# Mutations in an antibody Fv modelled against a DUF86 domain-containing protein

A phenylalanine, set in a helix just beyond a pair of arginines, is the most distinctive residue of the site considered here. The helix leads through an aspartate-rich loop into a second helix. The target is a DUF86 domain-containing protein from Pseudomonadota, possibly a single domain of it, and the binder is an antibody Fv with a heavy and a light chain. All complexes are computed models, and all binding outcomes are predictions drawn from them, not measurements.

Target sequence: MPRTPQKLLADAIAAGEAILAFTAGKTRQHYGLDMLLRSAVERQFEILGEAIRRLEVLDSRLALKISEHRRIIAFRNLIAHGYDSLDDDVVWQTITEKVPVLLNDARVLLDECDRQGGTK

Starting design: VH: EVQLVESGGGLIQPGGSLRLSCSASEFDIEIQAMTWVRQAPGKGLEWVSIISIFDYPRYADSVKGRFSISRDDSRNTLYLQMNSLRAEDTAVYYCARQTVRSSGGRGSPFLDIWGQGTMVTVSS VL: QSALTQPPSASGSPGQSVTISCTGTRSDVGDLRYVSWYQQHPGKAPKLIISEVSKRPSGVPARFSGSKSGNRASLTVSGLQTEDEADYYCSSVASGSNNIVFGTGTKVTVL

The two are predicted to dock like this:
Amino acid sequence: MPRTPQKLLADAIAAGEAILAFTAGKTRQHYGLDMLLRSAVERQFEILGEAIRRLEVLDSRLALKISEHRRIIAFRNLIAHGYDSLDDDVVWQTITEKVPVLLNDARVLLDECDRQGGTK
Amino acid sequence: EVQLVESGGGLIQPGGSLRLSCSASEFDIEIQAMTWVRQAPGKGLEWVSIISIFDYPRYADSVKGRFSISRDDSRNTLYLQMNSLRAEDTAVYYCARQTVRSSGGRGSPFLDIWGQGTMVTVSS
Amino acid sequence: QSALTQPPSASGSPGQSVTISCTGTRSDVGDLRYVSWYQQHPGKAPKLIISEVSKRPSGVPARFSGSKSGNRASLTVSGLQTEDEADYYCSSVASGSNNIVFGTGTKVTVL
């Protein structure tokens, strides 16, 4: 099935929003103690990173408009391969400091793609 | 070839400041966790600091508040800013790449590429 | 107290085997989940020789092997050669902080 930039951006936005919803009102200490929450967040980071990776493959110029897109893709690979020793401090800081920036960039880019009739 | 080259070491008085640099070749530090490790003369290896792929730093308790790790992706260079230096900071400082490898199970962090080191001497 | 304890020295004649222990004595490293070993010749940078308890990177001779049981990891150098004379450090990861920690180091002498 062909993926459009709009679909990939929507998938990334949904995953990022889920991460923020799952962690709302929680602390770093709670996150470290809650295996269910960690698993849920990690799954959403895999979805988010995969969407950005596919966006980069589809059109690298669009991926460049997502701040730190290469790091987002690399973080997904780290999560997929570093199962139980993933640094919870790094994940927590990524949730609080990077996910909101990604969401803003993805929303802006999605709006641009919708106005232009859908970029392939 | 994949290389790390440290520079910026030297002789400094207690209370002084020094910035170490670590230039990377043939890989992008932007997408790697990068580490500083030091070794006092005749002593063992001591972990100093790490910077994550998203620029989140961590520090050993012995340097917290005095040292600052950073990187410049455009120059492919890692830095260690050392302030309020003390005699016990005298060491060879190595930069290293921290890699986590998955092999069908649990990933394991390790330091797969090391620089040659740069000597920092803190002495009156 | 040290997180990872190694004997300060070990020795053997060429062709013999030398085994270096690494014991997780602090509670945050007692499981030794993330063991690696580094070789350091005098005046040189450390070099990774074992990761993931027992994996050898490309270019590391097969005479180096690693194992783990409980709170103790071991590096064995079989068929000892003169160029194996070096300092050897184990490392692991402290739980909670996820910081790498190094063992106390073992000087291997080839007699």
């Amino acid at each position: 099935m062909p993926r459009t930039p709009q679909k990939l951006l929507a998938d990334a936005i949904a995953a990022g929003e889920a991460i923020l919803a799952f962690t709302a009102g929680k602390t770093r200490q709670h996150y470290g103690l809650d295996m269910l929450l960690r698993s849920a967040v990690e799954r959403q980071f895999e979805i988010l990173g995969e969407a950005i990776r596919r966006l980069e493959v589809l059109d690298s110029r669009l991926a460049l408009k997502i701040s730190e897109h290469r790091r987002i893709i690399a973080f997904r690979n780290l999560i997929a391969h570093g199962y139980d020793s993933l640094d919870d401090d790094v994940v927590w800081q990524t949730i609080t400091e990077k996910v909101p920036v990604l969401l803003n960039d993805a929303r802006v880019l999605l709006d641009e793609c919708d106005r232009q009739g859908g970029t392939k | 070839e994949v290389q790390l080259v440290e520079s910026g070491g030297g002789l400094i008085q207690p209370g002084g400041s020094l910035r170490l640099s670590c230039s990377a070749s043939e890989f992008d530090i932007e997408i790697q966790a990068m580490t500083w490790v030091r070794q006092a003369p005749g002593k063992g290896l001591e972990w100093v600091s790490i910077i994550s792929i998203f620029d989140y730093p961590r520090y050993a308790d012995s340097v917290k508040g005095r040292f600052s790790i950073s990187r410049d992706d455009s120059r492919n260079t890692l830095y260690l800013q050392m302030n309020s230096l003390r005699a016990e900071d005298t060491a060879v400082y190595y930069c290293a790449r921290q890699t986590v490898r998955s092999s069908g199970g649990r990933g394991s962090p390790f330091l797969d590429i090391w620089g040659q080191g740069t000597m920092v001497t803190v002495s009156s | 107290q040290s997180a990872l304890t190694q004997p300060p020295s070990a020795s053997g004649s060429p062709g013999q085997s030398v085994t270096i222990s690494c014991t997780g004595t602090r509670s945050d490293v007692g499981d030794l989940r993330y063991v690696s070993w580094y070789q350091q010749h005098p005046g040189k940078a450390p070099k990774l020789i074992i990761s993931e308890v027992s994996k050898r990177p490309s270019g590391v001779p097969a005479r180096f092997s690693g194992s783990k049981s409980g709170n103790r990891a071991s590096l064995t150098v079989s068929g000892l050669q003169t160029e194996d004379e070096a300092d050897y450090y184990c490392s692991s990861v402290a739980s909670g902080s996820n910081n790498i920690v190094f063992g106390t180091g073992t000087k291997v002498t080839v007699l």

Residues are numbered sequentially along each chain, not by an antibody numbering scheme. Each variant is made from the best design so far and compared with it.

## Heavy-chain loops CDR-H1 and CDR-H3

With heavy R106T, the binder is predicted to track the starting design closely. The mutation replaces a long, positive side chain in CDR-H3 with a short, neutral one. Neither the starting design nor the variant settles into a reliable position on the target, so no contacts can be compared, and Arg106 stays.

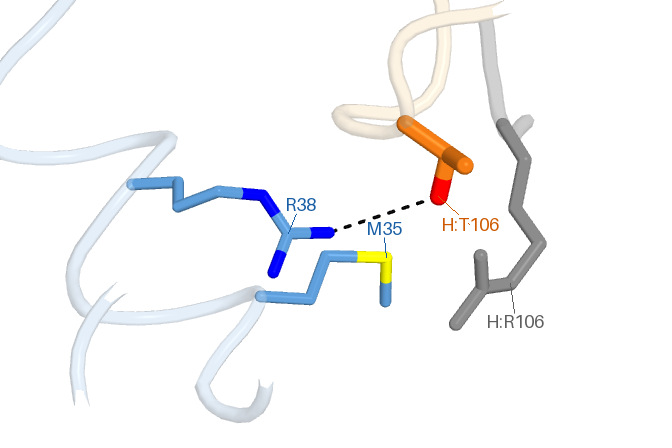
Heavy R106T near target Met35 and Arg38, with the old binder laid onto the new pose, the old side chain in gray, the new one in orange and target residues in blue. The close-ups each come from a single predicted structure, whose polar contacts are dashed; the text goes by what most predictions agree on, which may be fewer bonds.

Heavy I31M pushes predicted binding downward. This CDR-H1 position remains hydrophobic, but its branched side chain becomes linear and more flexible. The binder's placement is still uncertain, which leaves the decline without a structural explanation.

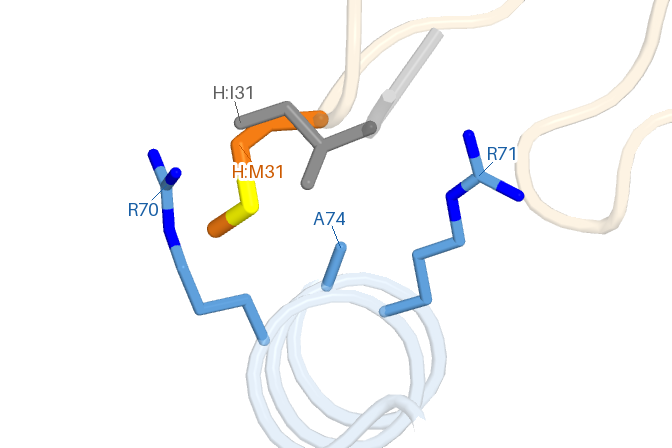
Heavy I31M with target Arg70, Arg71 and Ala74.

Variant heavy G107R has lower predicted affinity than the starting design. Glycine allows backbone conformations that other residues adopt poorly, so an arginine may restrict CDR-H3 as well as add bulk and charge. No dependable model of the complex is available to check this idea.

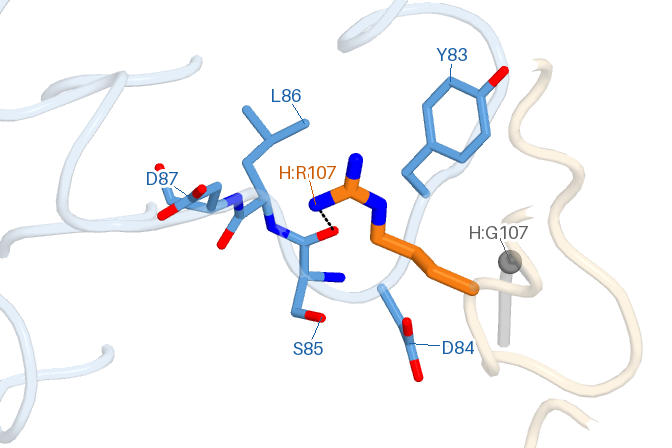
Heavy G107R beside target residues Tyr83 to Asp87, with the old binder laid onto the new pose.

For modelled binding to the target, heavy I31W is harmful. The large indole ring does not give the binder a well-defined orientation. Both methionine and tryptophan thus fare worse than isoleucine, perhaps because this part of CDR-H1 suits a compact side chain.

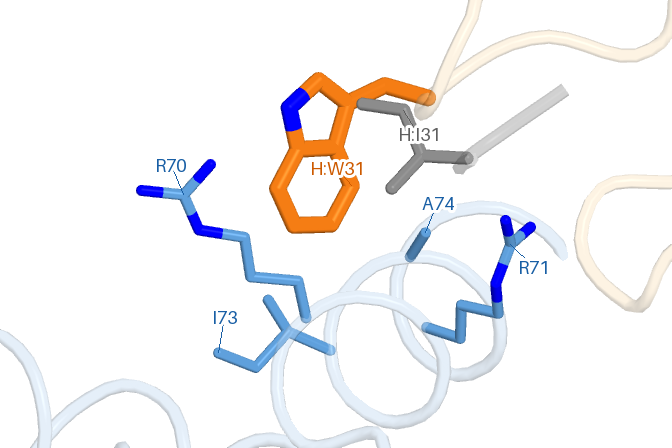
Heavy I31W with target Arg70, Arg71, Ile73 and Ala74.

The heavy Q32S substitution is about neutral with respect to predicted affinity. It shortens a polar side chain in CDR-H1, and the docking remains unresolved. The starting design is still the best design so far.

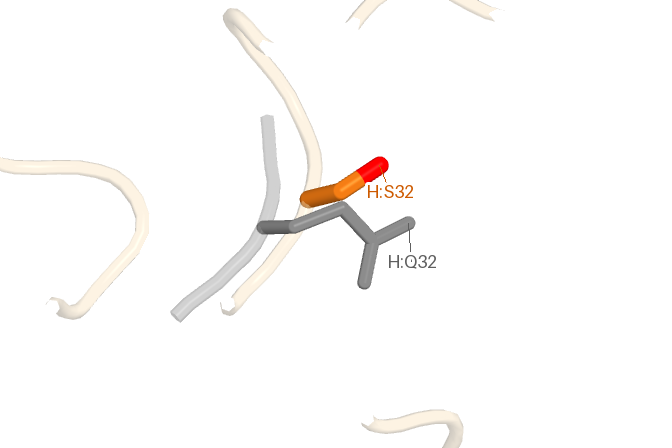
Heavy Q32S, with no target residue close enough to be drawn.

## The target's acidic loop

With light S97K included, the binder is expected to outbind the starting design, and the mutation is carried forward. The complex now adopts a defined arrangement, in which Lys97 of CDR-L3 brushes target Ser85, Leu86 and Asp87. It forms no steady salt bridge. A plausible reading is that its positive charge complements the region as a whole, since target Asp84, Asp87, Asp88 and Asp89 make this stretch strongly acidic.

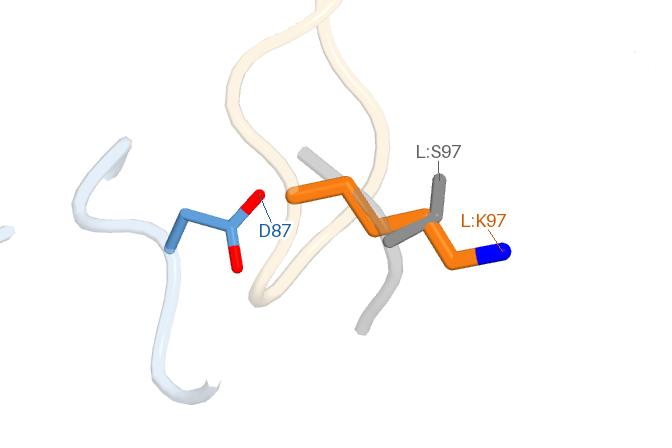
Light S97K near target Asp87, with the old binder laid onto the new pose.

Light K97Y moves predicted binding down. The tyrosine keeps no consistent contact with the target, so even the lysine's faint touch on the loop is gone. Elsewhere, heavy Asp28 comes to rest against target Arg70 and light Asn98 against target Tyr83, but these gains evidently do not compensate.

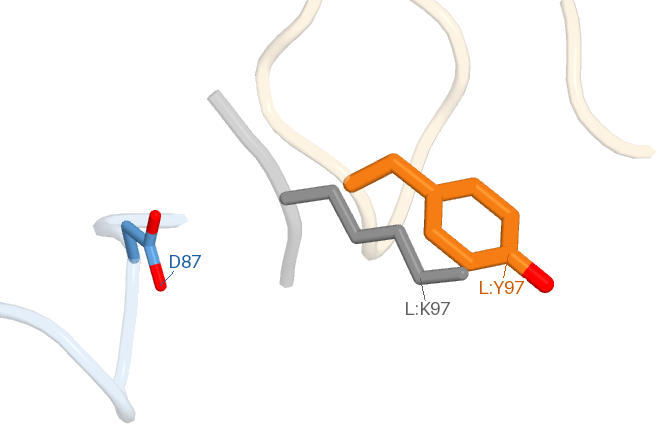
Light K97Y near target Asp87.

For variant light K97L, computed affinity is lower than for the best design so far. Leucine only grazes target Ser85 and offers the nearby aspartates no charge. Serine, tyrosine and leucine are all neutral and all do worse than lysine, which supports an electrostatic role for this position. Lys97 is retained.

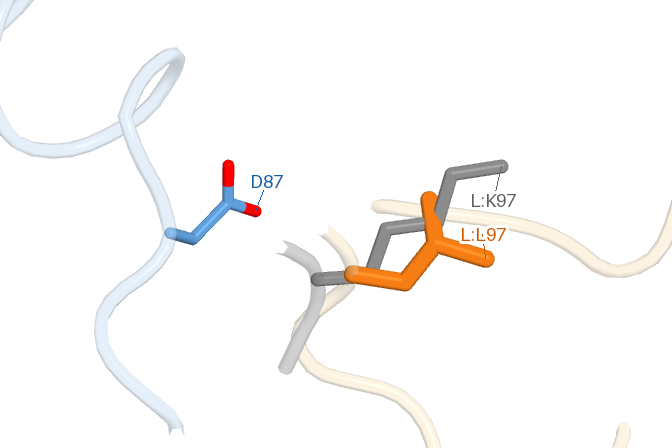
Light K97L near target Asp87.

Heavy R58I is predicted to be severely harmful to binding. Arg58 of CDR-H2 forms salt bridges with target Asp87 and Asp89, a pairing well suited to its broad, positively charged guanidinium group. Isoleucine can make neither, and the variant no longer docks reliably. The arginine therefore appears to be an anchor for the whole interface.

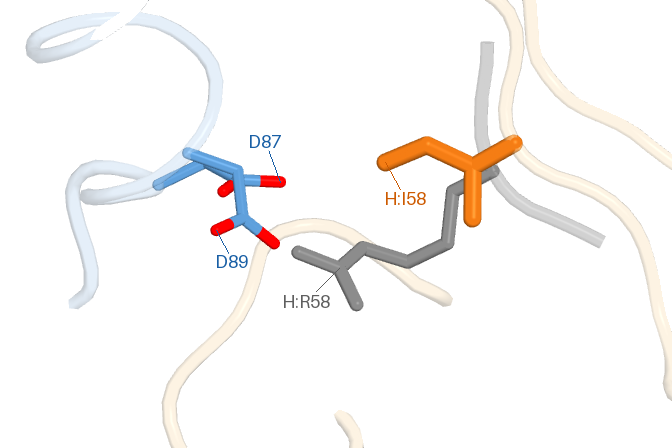
Heavy R58I with target Asp87 and Asp89.

The light Y34H substitution enhances predicted affinity and joins light S97K in the best design so far. Tyr34 of CDR-L1 lies against target Asp84 and hydrogen-bonds to it. His34 gives up that bond but rests against both Asp84 and Ser85. The smaller polar ring may fit the loop more comfortably, although the contacts alone do not clearly account for the gain.

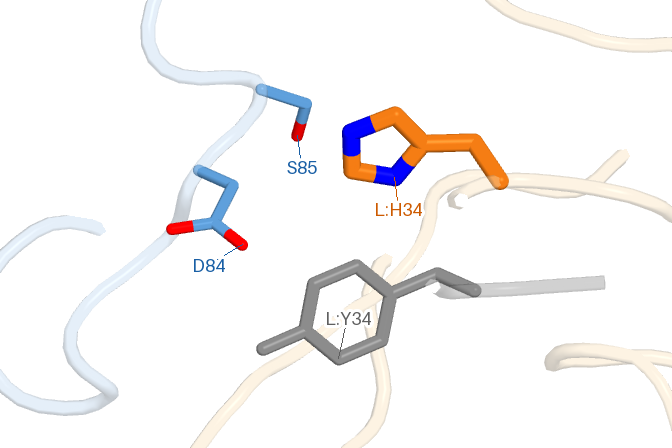
Light Y34H with target Asp84 and Ser85.

## The helical face and its margins

With heavy F54H, the binder is expected to fall far short of the best design so far. Phe54 of CDR-H2 sits between the target's helices, contacting Glu68, Arg71, Ile72, Phe75, Thr94 and Lys98. With histidine, the model loses any dependable binding orientation. Target Ile72 and Phe75, together with the aliphatic parts of the charged side chains around them, form a nonpolar pocket that probably accommodates a polar ring poorly.

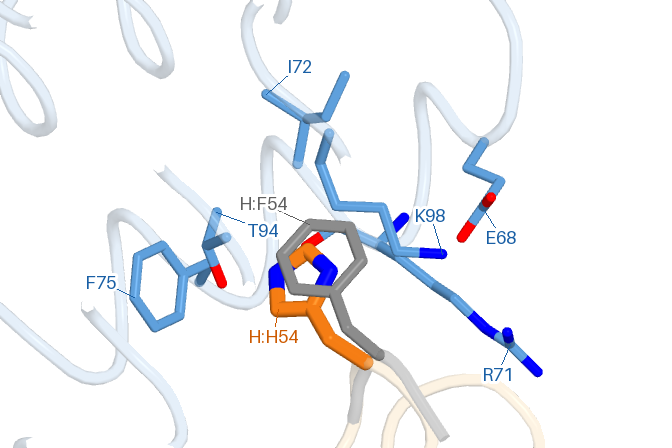
Heavy F54H with target Glu68, Arg71, Ile72, Phe75, Thr94 and Lys98.

Heavy F54V drives modelled binding downward. The complex holds together, but of the phenylalanine's partners valine reaches only target Phe75. Heavy Ile53 shifts from target Arg71 to Phe75, heavy Arg58 gains packing against target Asp89, and heavy Asp55 ends up close to the like-charged target Glu68. Valine seems to have suitable chemistry but too little reach to fill the pocket.

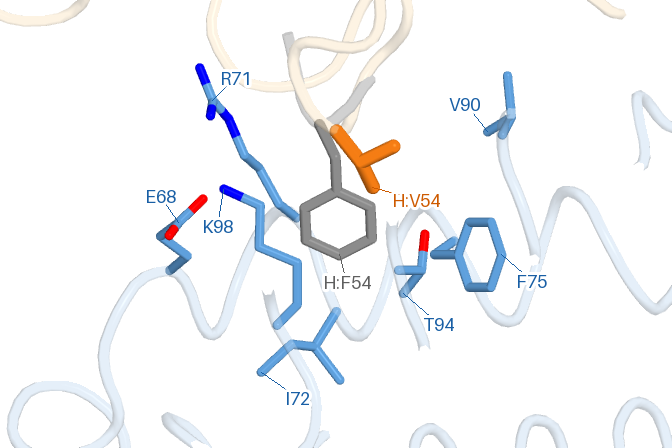
Heavy F54V with target residues including Arg71, Ile72, Phe75 and Val90.

Variant heavy R106H has a predicted affinity similar to that of the best design so far. Arg106 lies against target Asp84 and forms a salt bridge with it, whereas histidine makes a hydrogen bond to the same residue. Heavy Glu30 also gains packing against target Arg70, while light His34 loses touch with target Ser85. A full positive charge appears dispensable here, but the exchange brings no advantage and Arg106 is kept.

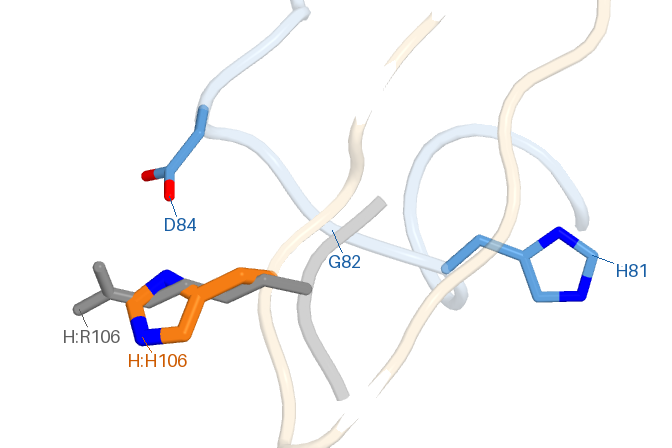
Heavy R106H with target His81, Gly82 and Asp84.

For predicted binding, heavy Y56R is very damaging. Tyr56 of CDR-H2 lays its ring against target Val90 and Gln93 on the second helix, and with arginine the binder cannot be placed with confidence. A flexible, charged side chain is probably a poor substitute for this flat packing surface, even with acidic target residues nearby.

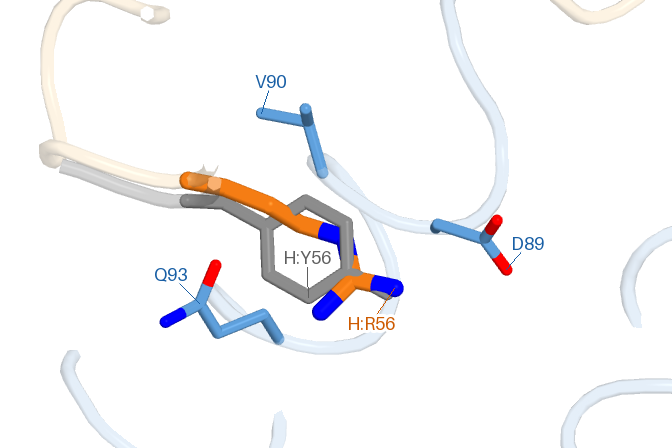
Heavy Y56R with target Asp89, Val90 and Gln93.

The heavy E30I substitution reduces computed affinity. Glu30 of CDR-H1 forms a salt bridge with target Arg70, lies against target Arg71 and hydrogen-bonds to Arg71 through its own backbone. Isoleucine keeps only the packing. Other contacts also disappear: heavy Ile31 with target Ala74, light His34 with target Ser85, and the backbone hydrogen bond from light Asn98 to target Asp87. Losses spread so widely suggest that the branched residue disturbs how the binder sits, beyond simply removing a charge.

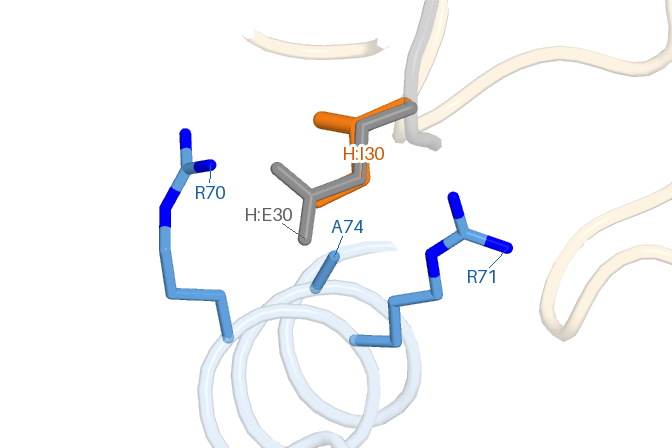
Heavy E30I with target Arg70, Arg71 and Ala74, with the old binder laid onto the new pose.

With heavy F54M, the binder is predicted to outbind the best design so far by a wide margin, and the mutation is adopted. Methionine keeps the phenylalanine's contacts with target Arg71, Ile72, Phe75 and Lys98, gives up Glu68 and Thr94, and reaches Val90. Light His34 loses its contact with target Ser85. Methionine is less polar than histidine, longer than valine and more flexible than phenylalanine, so it may be able to follow the pocket's shape while staying against its most hydrophobic residues.

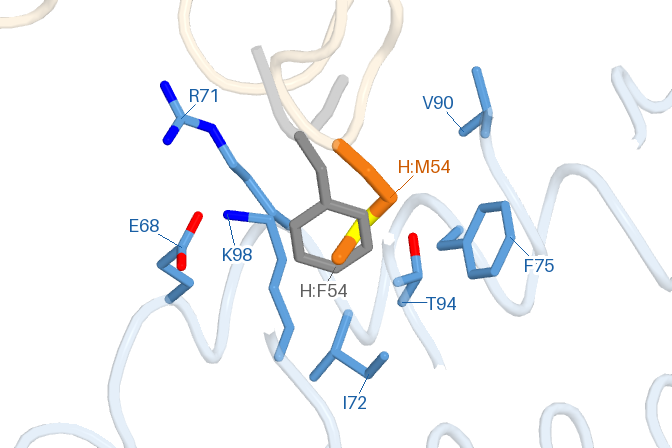
Heavy F54M with target residues including Arg71, Ile72, Phe75, Val90 and Lys98.

Heavy E30Y leaves predicted binding essentially where it is, and Glu30 stays. Tyrosine loses the salt bridge and packing with target Arg70 but preserves both the packing and the backbone hydrogen bond with target Arg71. Heavy Ile31 gains contact with that same arginine, and light Arg33 forms a salt bridge with target Asp84. The comparison with isoleucine suggests that keeping the backbone bond may matter more than the charge, although the new contacts could also be compensating.

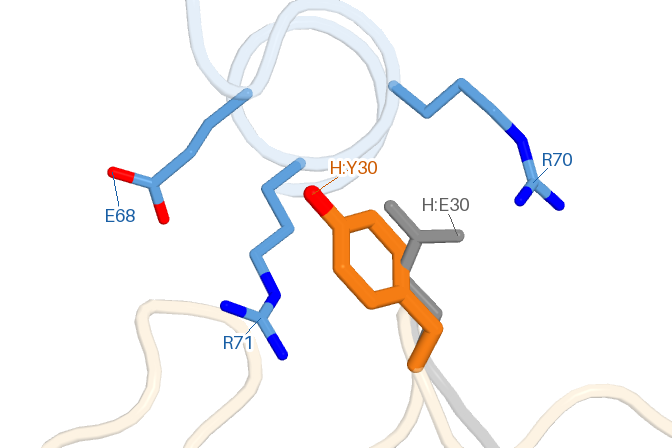
Heavy E30Y with target Glu68, Arg70 and Arg71.

## What the target wants from a binder

The best design overall carries light S97K, light Y34H and heavy F54M. It is predicted to bind far better than the starting design, and its interface is modelled with confidence.

Final design: VH: EVQLVESGGGLIQPGGSLRLSCSASEFDIEIQAMTWVRQAPGKGLEWVSIISIMDYPRYADSVKGRFSISRDDSRNTLYLQMNSLRAEDTAVYYCARQTVRSSGGRGSPFLDIWGQGTMVTVSS VL: QSALTQPPSASGSPGQSVTISCTGTRSDVGDLRHVSWYQQHPGKAPKLIISEVSKRPSGVPARFSGSKSGNRASLTVSGLQTEDEADYYCSSVASGKNNIVFGTGTKVTVL

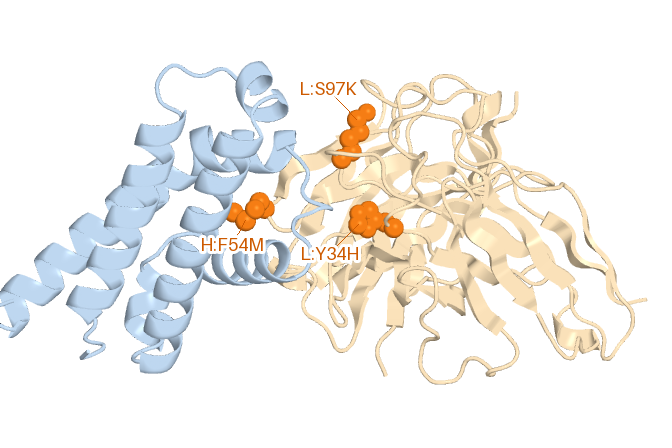
The whole final complex, with the target in pale blue, the binder in pale orange and the side chains that differ from the start as orange spheres.

The predictions favor an interface centered on CDR-H2. Heavy position 54 does best with a long, flexible, nonpolar side chain reaching target Ile72, Phe75 and Val90. Heavy position 56 favors tyrosine, which in the final model lies along target Val90, Gln93, Glu97 and Lys98 and hydrogen-bonds to Glu97 and the backbone of Gln93. Heavy position 58 favors an arginine bridging target Asp87 and Asp89.

Around this center, the modelled charges are largely complementary. Heavy Asp28 and Glu30 pair with target Arg70, and heavy Asp55 and Asp73 with target Arg71, although of these only position 30 is varied, and it tolerates tyrosine. At the acidic loop, heavy position 106 can meet target Asp84 with arginine or histidine. Lysine at light position 97 and histidine at light position 34 are also favored, though neither is among the final model's steady contacts, so their benefit may be indirect.

On the heavy chain, the predictions weigh most strongly against a polar ring at position 54, arginine at 56 and a hydrophobic replacement for Arg58. They also disfavor valine at 54, isoleucine at 30 and an uncharged residue at light position 97. With less certainty, since those complexes are poorly defined, they argue against methionine or tryptophan at heavy position 31 and arginine in place of heavy Gly107.